# Designing a nanobody against a Myxococcia cytoplasmic protein

A lone tryptophan sits in a loop near the end of the target, a cytoplasmic protein from Myxococcia (possibly one domain of it). Together with a group of valine-rich strands, that loop forms the site for a 118-residue nanobody.

Target sequence: MVVGVCQISLSLPGVTSLKAKRSIVRKVLDRTANRFNVSAAEVGHQDSHRQAVLGFAVVSGDRRHANAMLDSIASFVEGASDAVVMERSTELVSMGDLGGWVD

Starting binder: QVQLVESGGGLVQPGGSLRLSCAASGFTFSTSVMTWVRQAPGKGPEWIAVIFLVIVLHRTDSTKGRFTISRDNAKNTLYLQMTSLKPEDTALYYCAKTDSSRPGLLYRGPGTQVTVSS

Here is the predicted structure of the unmutated complex.
Amino acid sequence: MVVGVCQISLSLPGVTSLKAKRSIVRKVLDRTANRFNVSAAEVGHQDSHRQAVLGFAVVSGDRRHANAMLDSIASFVEGASDAVVMERSTELVSMGDLGGWVD
Amino acid sequence: QVQLVESGGGLVQPGGSLRLSCAASGFTFSTSVMTWVRQAPGKGPEWIAVIFLVIVLHRTDSTKGRFTISRDNAKNTLYLQMTSLKPEDTALYYCAKTDSSRPGLLYRGPGTQVTVSS
């Protein structure tokens, strides 16, 4: 069992109010959650109309599939609005056999 | 260095409740993927839930209704609120953090024992 997490930082050119930004972000998150088996939320820059950070988490049977899901999610987010992807970070956690402990 | 110290375990009767705490230091807590893992006697480790920022994943629906993972970033503390405890919940409970530089490795504390028995 693998848990994949991803943060995607967005720039929102042409957005001039927090209300407009929040509407765009809500639509992106809703569309992503409707398309993929994913947990999603806005996780940074909540007080900025020019920026957003979106967080995503997926569960999969293996690391390759978890990465593929996160890649597909990132591509979908990039195409879902006029938002510009600035940065993406990904982390995978192996949960089933717990490959090792660090004390 | 990374330090995780679990507390709040104990002996409880079936149907009881416990709140586990995990004091964290030596890393940026607020952006880390944190998890609770338990290990029952004679069994392998079993993840319970993962928290990443405000996002929570549960392993099974049965713990989702009884166990709540949460974090307090101001106190660098991870929590597991457990309710409706059952004998099969008896285990050593670990707070764990992922190691982004070494995929598949988890930092953990010494654990806190939870024993559910009548």
């Amino acid at each position: 069992m693998v848990v994949g997490v991803c943060q995607i930082s967005l720039s929102l050119p042409g957005v001039t109010s927090l209300k407009a930004k929040r509407s765009i972000v809500r639509k992106v998150l809703d569309r992503t959650a409707n398309r993929f088996n994913v947990s999603a939320a806005e996780v940074g820059h909540q007080d900025s109309h020019r920026q957003a950070v979106l967080g995503f988490a997926v569960v999969s049977g293996d690391r390759r599939h978890a990465n593929a899901m996160l890649d597909s999610i990132a591509s979908f987010v990039e195409g879902a609005s006029d938002a510009v992807v600035m940065e993406r970070s990904t982390e995978l956690v192996s949960m089933g056999d717990l490959g090792g402990w660090v004390d | 260095q990374v330090q995780l110290v679990e507390s709040g375990g104990g002996l409880v009767q079936p149907g009881g409740s416990l709140r586990l705490s995990c004091a964290a230091s030596g890393f940026t807590f607020s952006t880390s993927v944190m998890t609770w893992v338990r290990q029952a006697p004679g069994k392998g480790p079993e993840w319970i839930a993962v928290i990443f920022l405000v996002i929570v994943l549960h392993r099974t629906d049965s713990t989702k209704g009884r166990f709540t993972i949460s974090r307090d970033n101001a106190k660098n503390t991870l929590y597991l609120q457990m309710t409706s405890l059952k004998p099969e919940d008896t285990a050593l409970y670990y707070c764990a953090k992922t190691d982004s530089s070494r995929p598949g490795l988890l930092y953990r504390g010494p654990g806190t024992q939870v024993t559910v028995s009548s």

All the structures and effects described here are computed predictions, not measurements. Numbering runs sequentially along each chain and follows no antibody scheme.

Initially, the binder's CDR2 loop lies on the target's strands, its CDR3 loop follows the target's tail, and its framework residues Val37, Pro45 and Arg108 meet target Trp101. Every substitution is in the binder, and each mutant is compared with its parent, the best design so far.

## 1. Val33→Tyr

Q: After Val33→Tyr, does binding to the target go down?

A: No, it is predicted to stay level. In CDR1, tyrosine keeps valine's contacts with target Val5 and Val93 and adds a hydrogen bond to Glu91. Elsewhere, binder Ile55 gains target Val43, but binder Phe52 and Leu53 lose target Gln7. Gains and losses may cancel, and the parent stays.

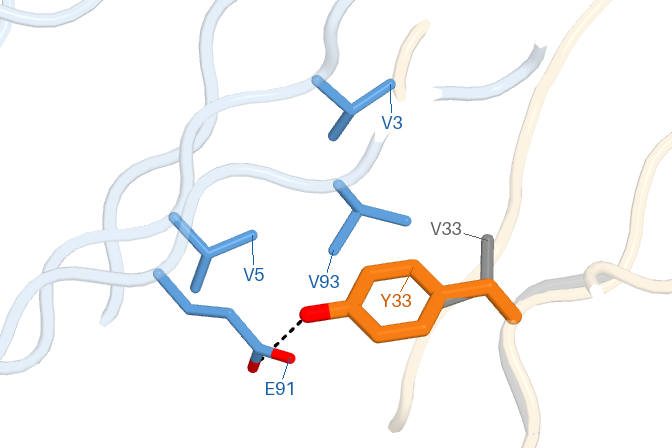
Val33→Tyr, with the old binder laid onto the new pose, the old side chain gray, the new one orange, and target Val5, Glu91 and Val93 blue. In every panel, a dashed line is a polar contact in that particular model; some don't hold up in repeat predictions, and the text doesn't count them.

## 2. Arg102→Lys

Q: Does Arg102→Lys make this a better binder?

A: No, it is modelled as about the same. This CDR3 arginine only grazes target Val102, and lysine finds no steady partner. Exchanging positive side chains at the fringe seems to matter little, so Arg102 remains.

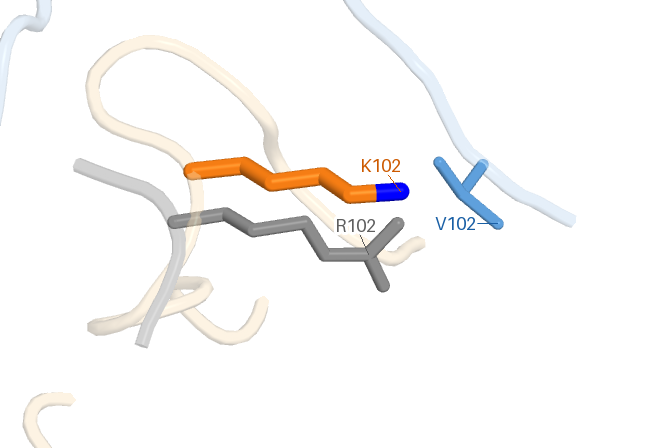
Arg102→Lys beside target Val102.

## 3. Phe52→Leu

Q: Should Phe52→Leu go into affinity maturation?

A: No; it seems to undermine predicted binding. Phenylalanine in CDR2 rests on target Val5, Cys6 and Gln7, whereas the mutant cannot be placed reliably. Leucine is also hydrophobic, but may lack the broad, flat face needed to cover this strand.

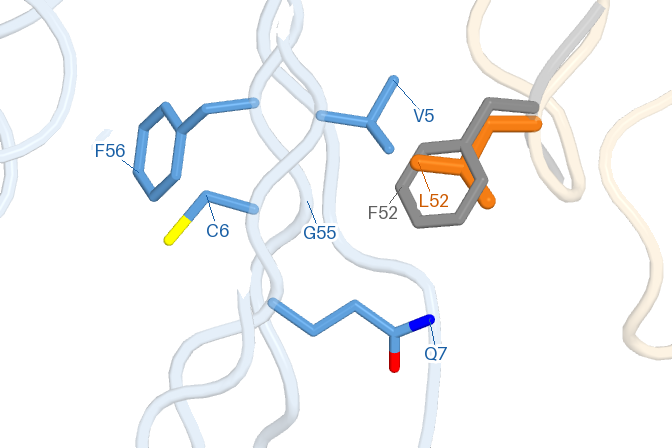
Phe52→Leu with target Val5, Cys6 and Gln7.

## 4. Gly104→Leu and Leu106→Tyr

Q: Does the mutant with Gly104→Leu and Leu106→Tyr bind less well than the parent?

A: No, about as well in the prediction. In CDR3, Leu104 replaces glycine's glancing contacts with a backbone hydrogen bond to target Gly100. Tyr106 keeps leucine's contacts along the target's tail, adds Val93 and Leu98, and hydrogen-bonds to the Ser94 backbone. Binder Arg108 loses its salt bridge to target Asp103, perhaps offsetting this. Neither substitution is kept.

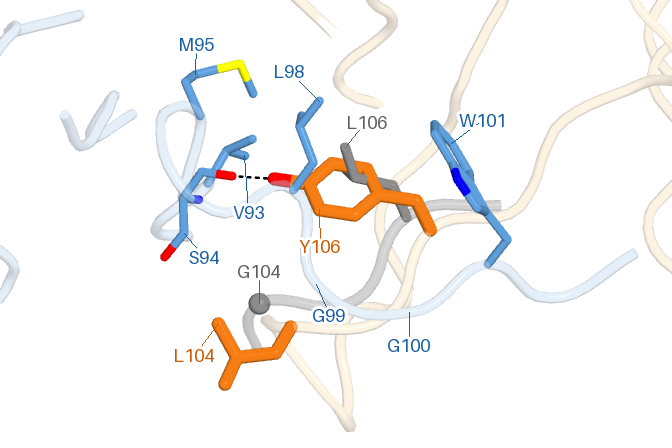
Gly104→Leu and Leu106→Tyr with target Val93, Ser94, Gly100 and Trp101.

## 5. Ile55→Ser

Q: Will the target be bound less tightly after Ile55→Ser?

A: Yes, weaker binding is expected. This CDR2 isoleucine lies against target Gly55 and Phe56; with serine, no dependable arrangement emerges. A small polar side chain probably leaves too little nonpolar surface here. Ile55 stays.

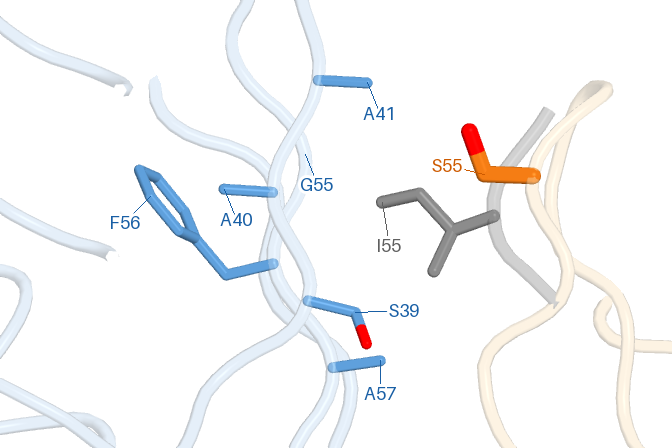
Ile55→Ser, laid onto the parent's pose, near target Gly55 and Phe56.

## 6. Tyr107→Met

Q: True or false: the Tyr107→Met mutant binds less tightly than the parent.

A: False; predicted binding is roughly equal. Either side chain at this CDR3 position meets target Val102, suggesting that the contact needs no ring. Small shifts elsewhere bring no net benefit, and the parent is unchanged.

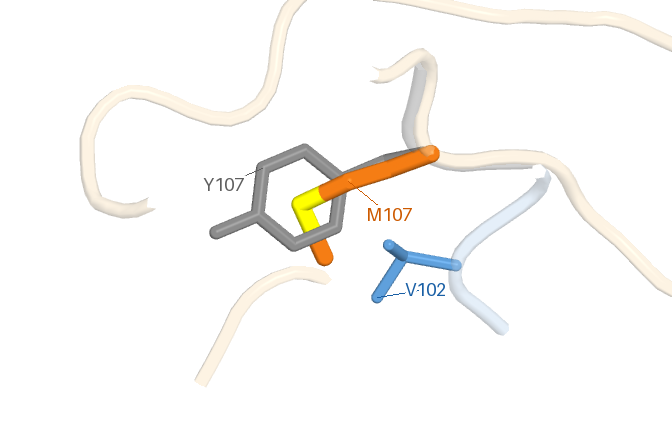
Tyr107→Met beside target Val102, with the old binder laid onto the new pose.

## 7. Leu57→Ile and Arg102→Glu

Q: After Leu57→Ile and Arg102→Glu, does binding go down?

A: No, it stays level in the model. In CDR2, isoleucine covers target Val3 and Ala57 as the equally sized leucine does. Glutamate gives up arginine's faint touch on target Val102. The pair is tolerated despite the charge reversal, but is not carried forward.

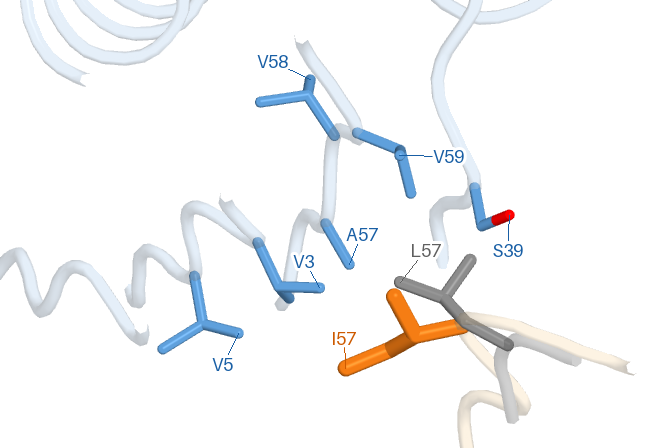
Leu57→Ile with target Val3, Ala57 and Val59.

## 8. Phe52→Arg and Leu105→Ile

Q: Do Phe52→Arg and Leu105→Ile make a better binder?

A: No, a worse one is predicted, and both are dropped. In the parent, Phe52 covers the strand around target Val5, and CDR3's Leu105 meets target Gly100 and Val102. The mutant's placement is uncertain. Burying a charge at position 52 could be costly, although neither substitution is tested alone.

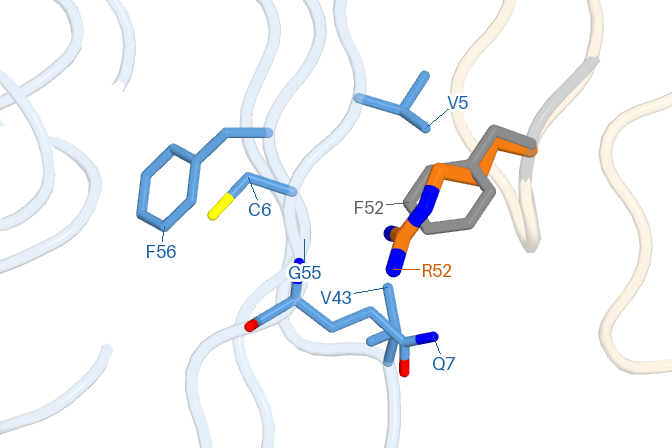
Phe52→Arg, laid onto the parent's pose, near target Val5, Cys6 and Gln7.

## 9. Phe52→Met and Leu106→Asn

Q: Should Phe52→Met and Leu106→Asn go into affinity maturation?

A: No; together they seem to weaken modelled binding. Methionine removes the ring over target Val5, while asparagine puts a polar group where leucine meets target Trp101. Either could hurt, but the mutant has no trustworthy pose to examine.

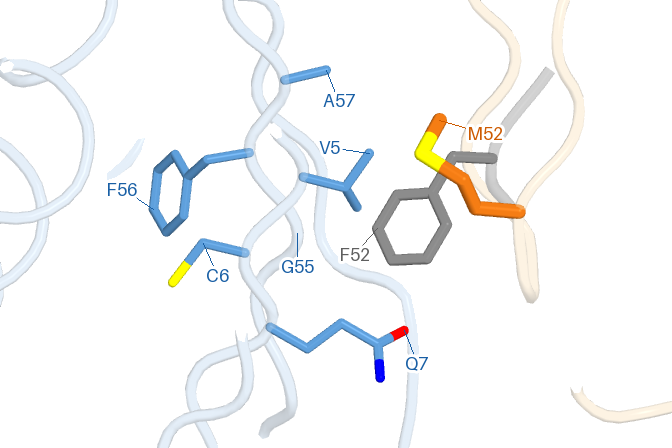
Phe52→Met with target Val5, Cys6 and Gln7.

## 10. Leu53→Gly

Q: Does the Leu53→Gly mutant bind less well than the parent?

A: No, it is expected to bind about as well. This CDR2 leucine contacts target Gln7 and Val43, while glycine only brushes Val43. New contacts may compensate, including a hydrogen bond from the binder's Thr31 backbone to target Gln7. The side chain appears dispensable, though the parent retains it.

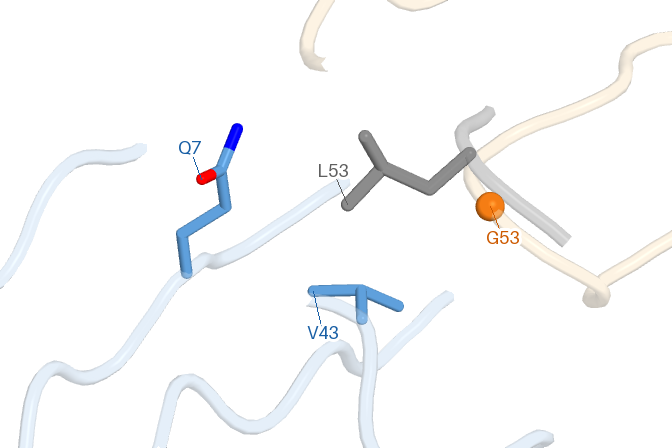
Leu53→Gly beside target Gln7 and Val43.

## 11. Phe52→Trp

Q: Will the target be bound less tightly after Phe52→Trp?

A: No, more tightly, according to the prediction. Tryptophan keeps phenylalanine's contacts with target Val5, Cys6 and Gln7 and extends to Gly55. Glycine has no side chain, so it plausibly leaves room for the larger ring. A preference for a broad aromatic face also fits the earlier leucine, arginine and methionine mutants. This mutant becomes the parent.

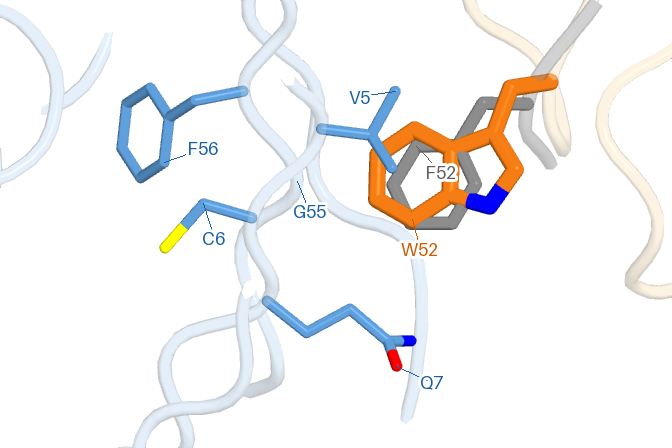
Phe52→Trp with target Val5, Cys6, Gln7 and Gly55.

## 12. Thr98→Ile

Q: True or false: the Thr98→Ile mutant binds less tightly than the parent.

A: False; computed binding is roughly equal. Both branched side chains at this CDR3 position lean on target Val93. Binder Ser100 gains a hydrogen bond to target Glu91 without evident benefit, and Thr98 stays.

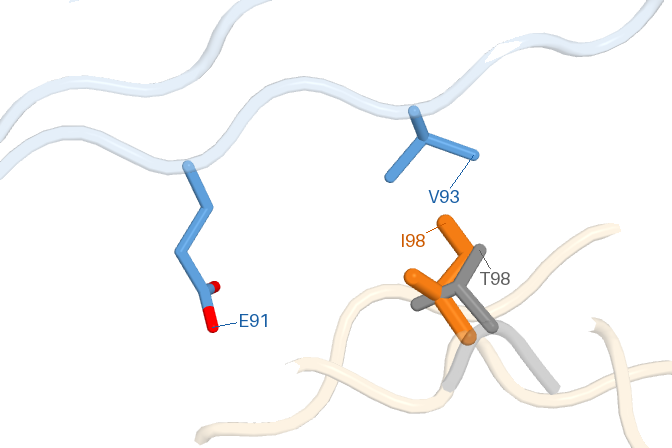
Thr98→Ile beside target Glu91 and Val93.

## 13. Leu105→Arg and Tyr107→Arg

Q: After Leu105→Arg and Tyr107→Arg, does binding go down?

A: No, predicted binding rises sharply instead. Arg105 keeps leucine's contact with target Gly100 and hydrogen-bonds to the Gly99 backbone. Tyr107 has no steady partner in this parent, whereas Arg107 reaches target Asp103. Binder Gly104 also gains a backbone hydrogen bond with target Ser94, and binder Leu106 gains target Val93.

Positive charge may suit the target's acidic tail, but neither arginine can be credited alone. Both enter the new parent.

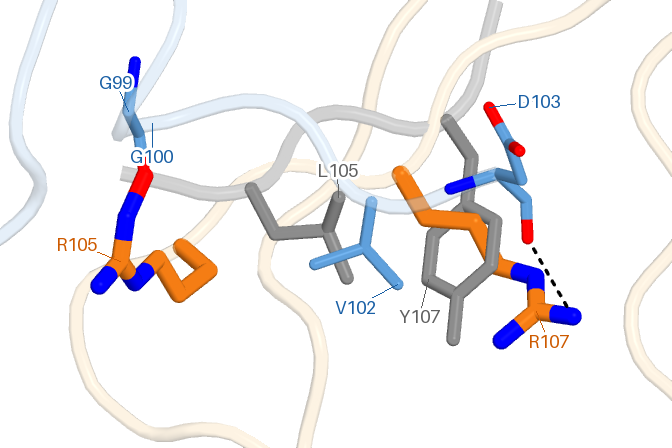
Leu105→Arg and Tyr107→Arg with target Gly99, Gly100, Val102 and Asp103.

## 14. Leu106→Val

Q: Does Leu106→Val make this a better binder?

A: No, a much worse one in the model. Leucine now sits against target Val93 and Met95. Valine instead meets target Trp101 and forms backbone hydrogen bonds with Gly100 and Val102, while binder Gly104 loses its bond to target Ser94. The shorter side chain may be unable to hold CDR3 against the strand. Leu106 stays.

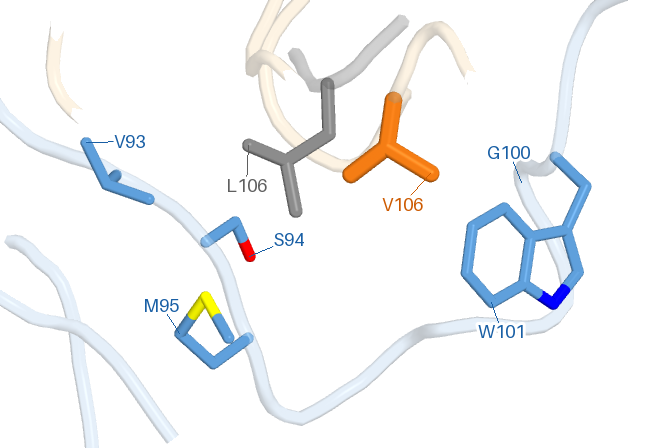
Leu106→Val with target Val93, Met95, Gly100 and Trp101.

## 15. Leu57→Phe

Q: Should Leu57→Phe go into affinity maturation?

A: No; it is predicted to undermine binding severely. Phenylalanine retains target Ala57 and Val59 but trades Val3 for the polar Ser39. The bond between binder Gly104 and target Ser94 disappears again. Perhaps the ring fits poorly in a space suited to leucine or isoleucine and shifts the binder.

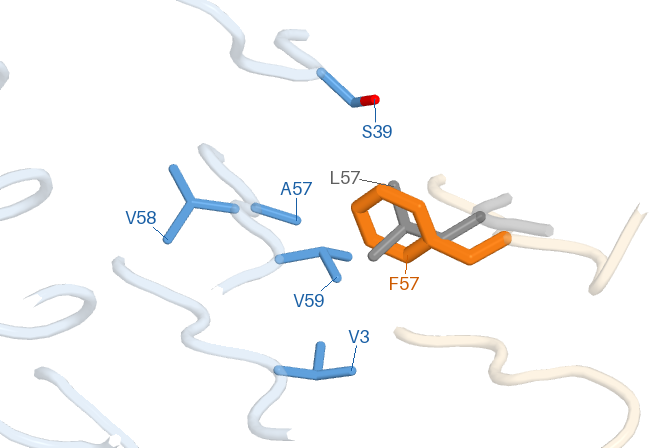
Leu57→Phe with target Val3, Ser39, Ala57 and Val59.

## 16. Trp52→Val and Leu57→Asn

Q: Does the mutant with Trp52→Val and Leu57→Asn bind less well than the parent?

A: Yes, far less well in the prediction. Of tryptophan's target partners, valine keeps only Val5. Asparagine retains target Val59 and hydrogen-bonds to the Ala57 backbone, but loses Val3. Reduced nonpolar coverage is a likely cause, with each substitution's share unknown. Neither is kept.

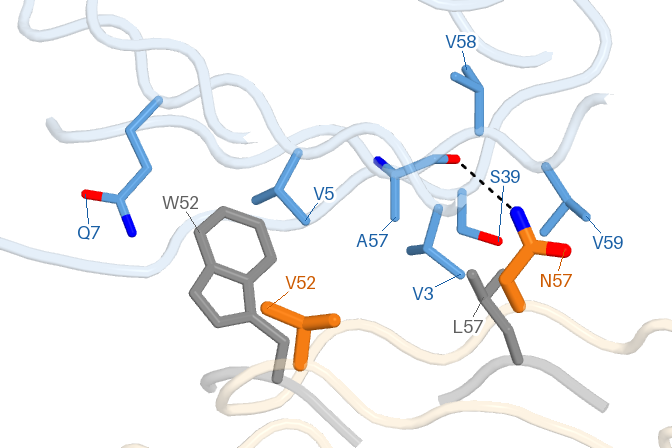
Trp52→Val and Leu57→Asn with target Val3, Val5, Gln7, Ala57 and Val59.

## 17. Val33→Ile

Q: Will the target be bound less tightly after Val33→Ile?

A: No, tighter binding is expected. Isoleucine keeps valine's contact with target Val5 and reaches Glu91, which binder Thr98 releases. The extra carbon may fill a small gap. The bulkier tyrosine brings no gain here, though in a different parent. Ile33 is carried forward.

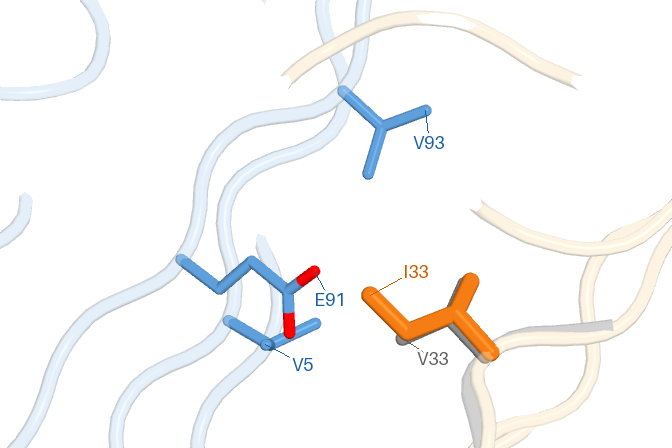
Val33→Ile with target Val5, Glu91 and Val93.

## 18. Ala96→Gly

Q: True or false: the Ala96→Gly mutant binds less tightly than the parent.

A: True, it is predicted to bind less tightly. At the base of CDR3, alanine only skims target Trp101, and glycine makes no lasting contact. So small a difference hardly explains the result; added backbone flexibility is one possibility. Ala96 stays.

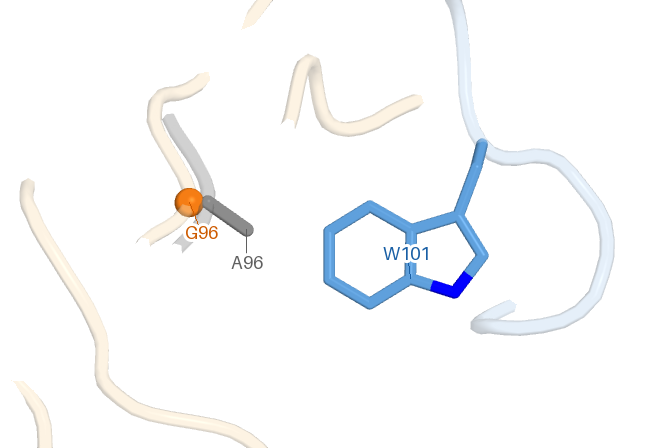
Ala96→Gly beside target Trp101.

## 19. Trp52→Phe

Q: After Trp52→Phe, does binding go down?

A: Yes, modelled binding drops steeply. Phenylalanine holds target Val5 and Gln7 but loses Cys6 and Gly55, and binder Val50 parts from target Met95. This reversal supports the inference that the larger ring covers the strands better. Trp52 stays.

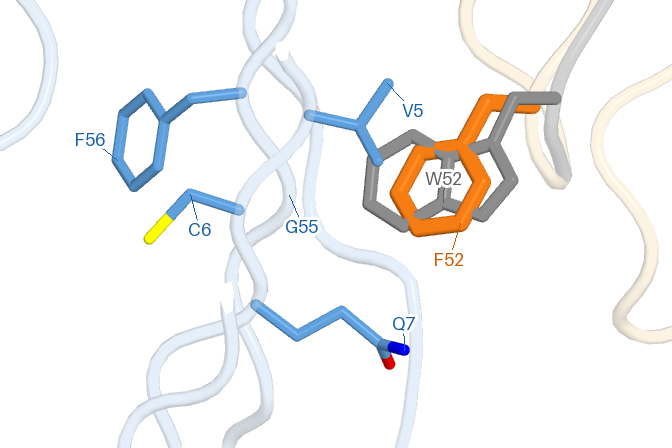
Trp52→Phe with target Val5, Cys6, Gln7 and Gly55.

## The best design

The best design combines Val33→Ile, Phe52→Trp, Leu105→Arg and Tyr107→Arg. It is predicted to bind far better than the starting binder, and its interface is modelled with confidence.

Final sequence: QVQLVESGGGLVQPGGSLRLSCAASGFTFSTSIMTWVRQAPGKGPEWIAVIWLVIVLHRTDSTKGRFTISRDNAKNTLYLQMTSLKPEDTALYYCAKTDSSRPGRLRRGPGTQVTVSS

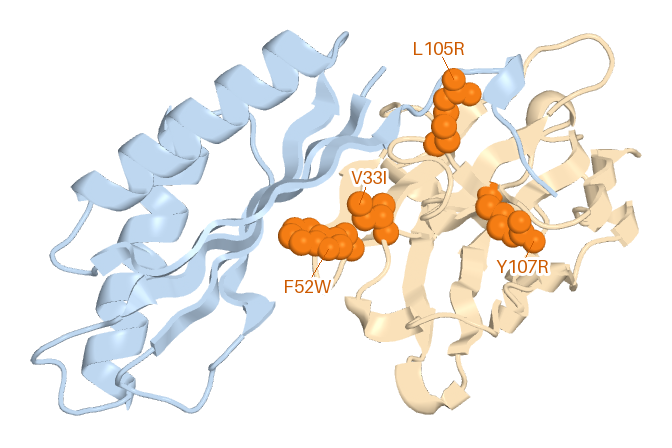
The whole final complex, with the target pale blue, the binder pale orange and the side chains that differ from the start as orange spheres.

## What this target wants

On the target's strands, the predictions favor closely fitted hydrophobic side chains. In the binder, that means tryptophan at 52, isoleucine at 33 and 55, and leucine or a similar shape at 57. Binder positions 53, 98 and 102 appear more forgiving.

Along the target's tail, they favor binder arginines at 105 and 107 as a pair, although Arg105 has no steady contact in the final model. They also favor binder Leu106 against target Val93 and Met95, with a backbone hydrogen bond between binder Gly104 and target Ser94. Framework residues Val37, Pro45 and Arg108 still flank target Trp101, but no mutant varies them.

The predictions argue against smaller or nonaromatic side chains at binder position 52, serine at 55, phenylalanine at 57, glycine at 96 and valine at 106. They also discourage giving up nonpolar packing in exchange for new hydrogen bonds.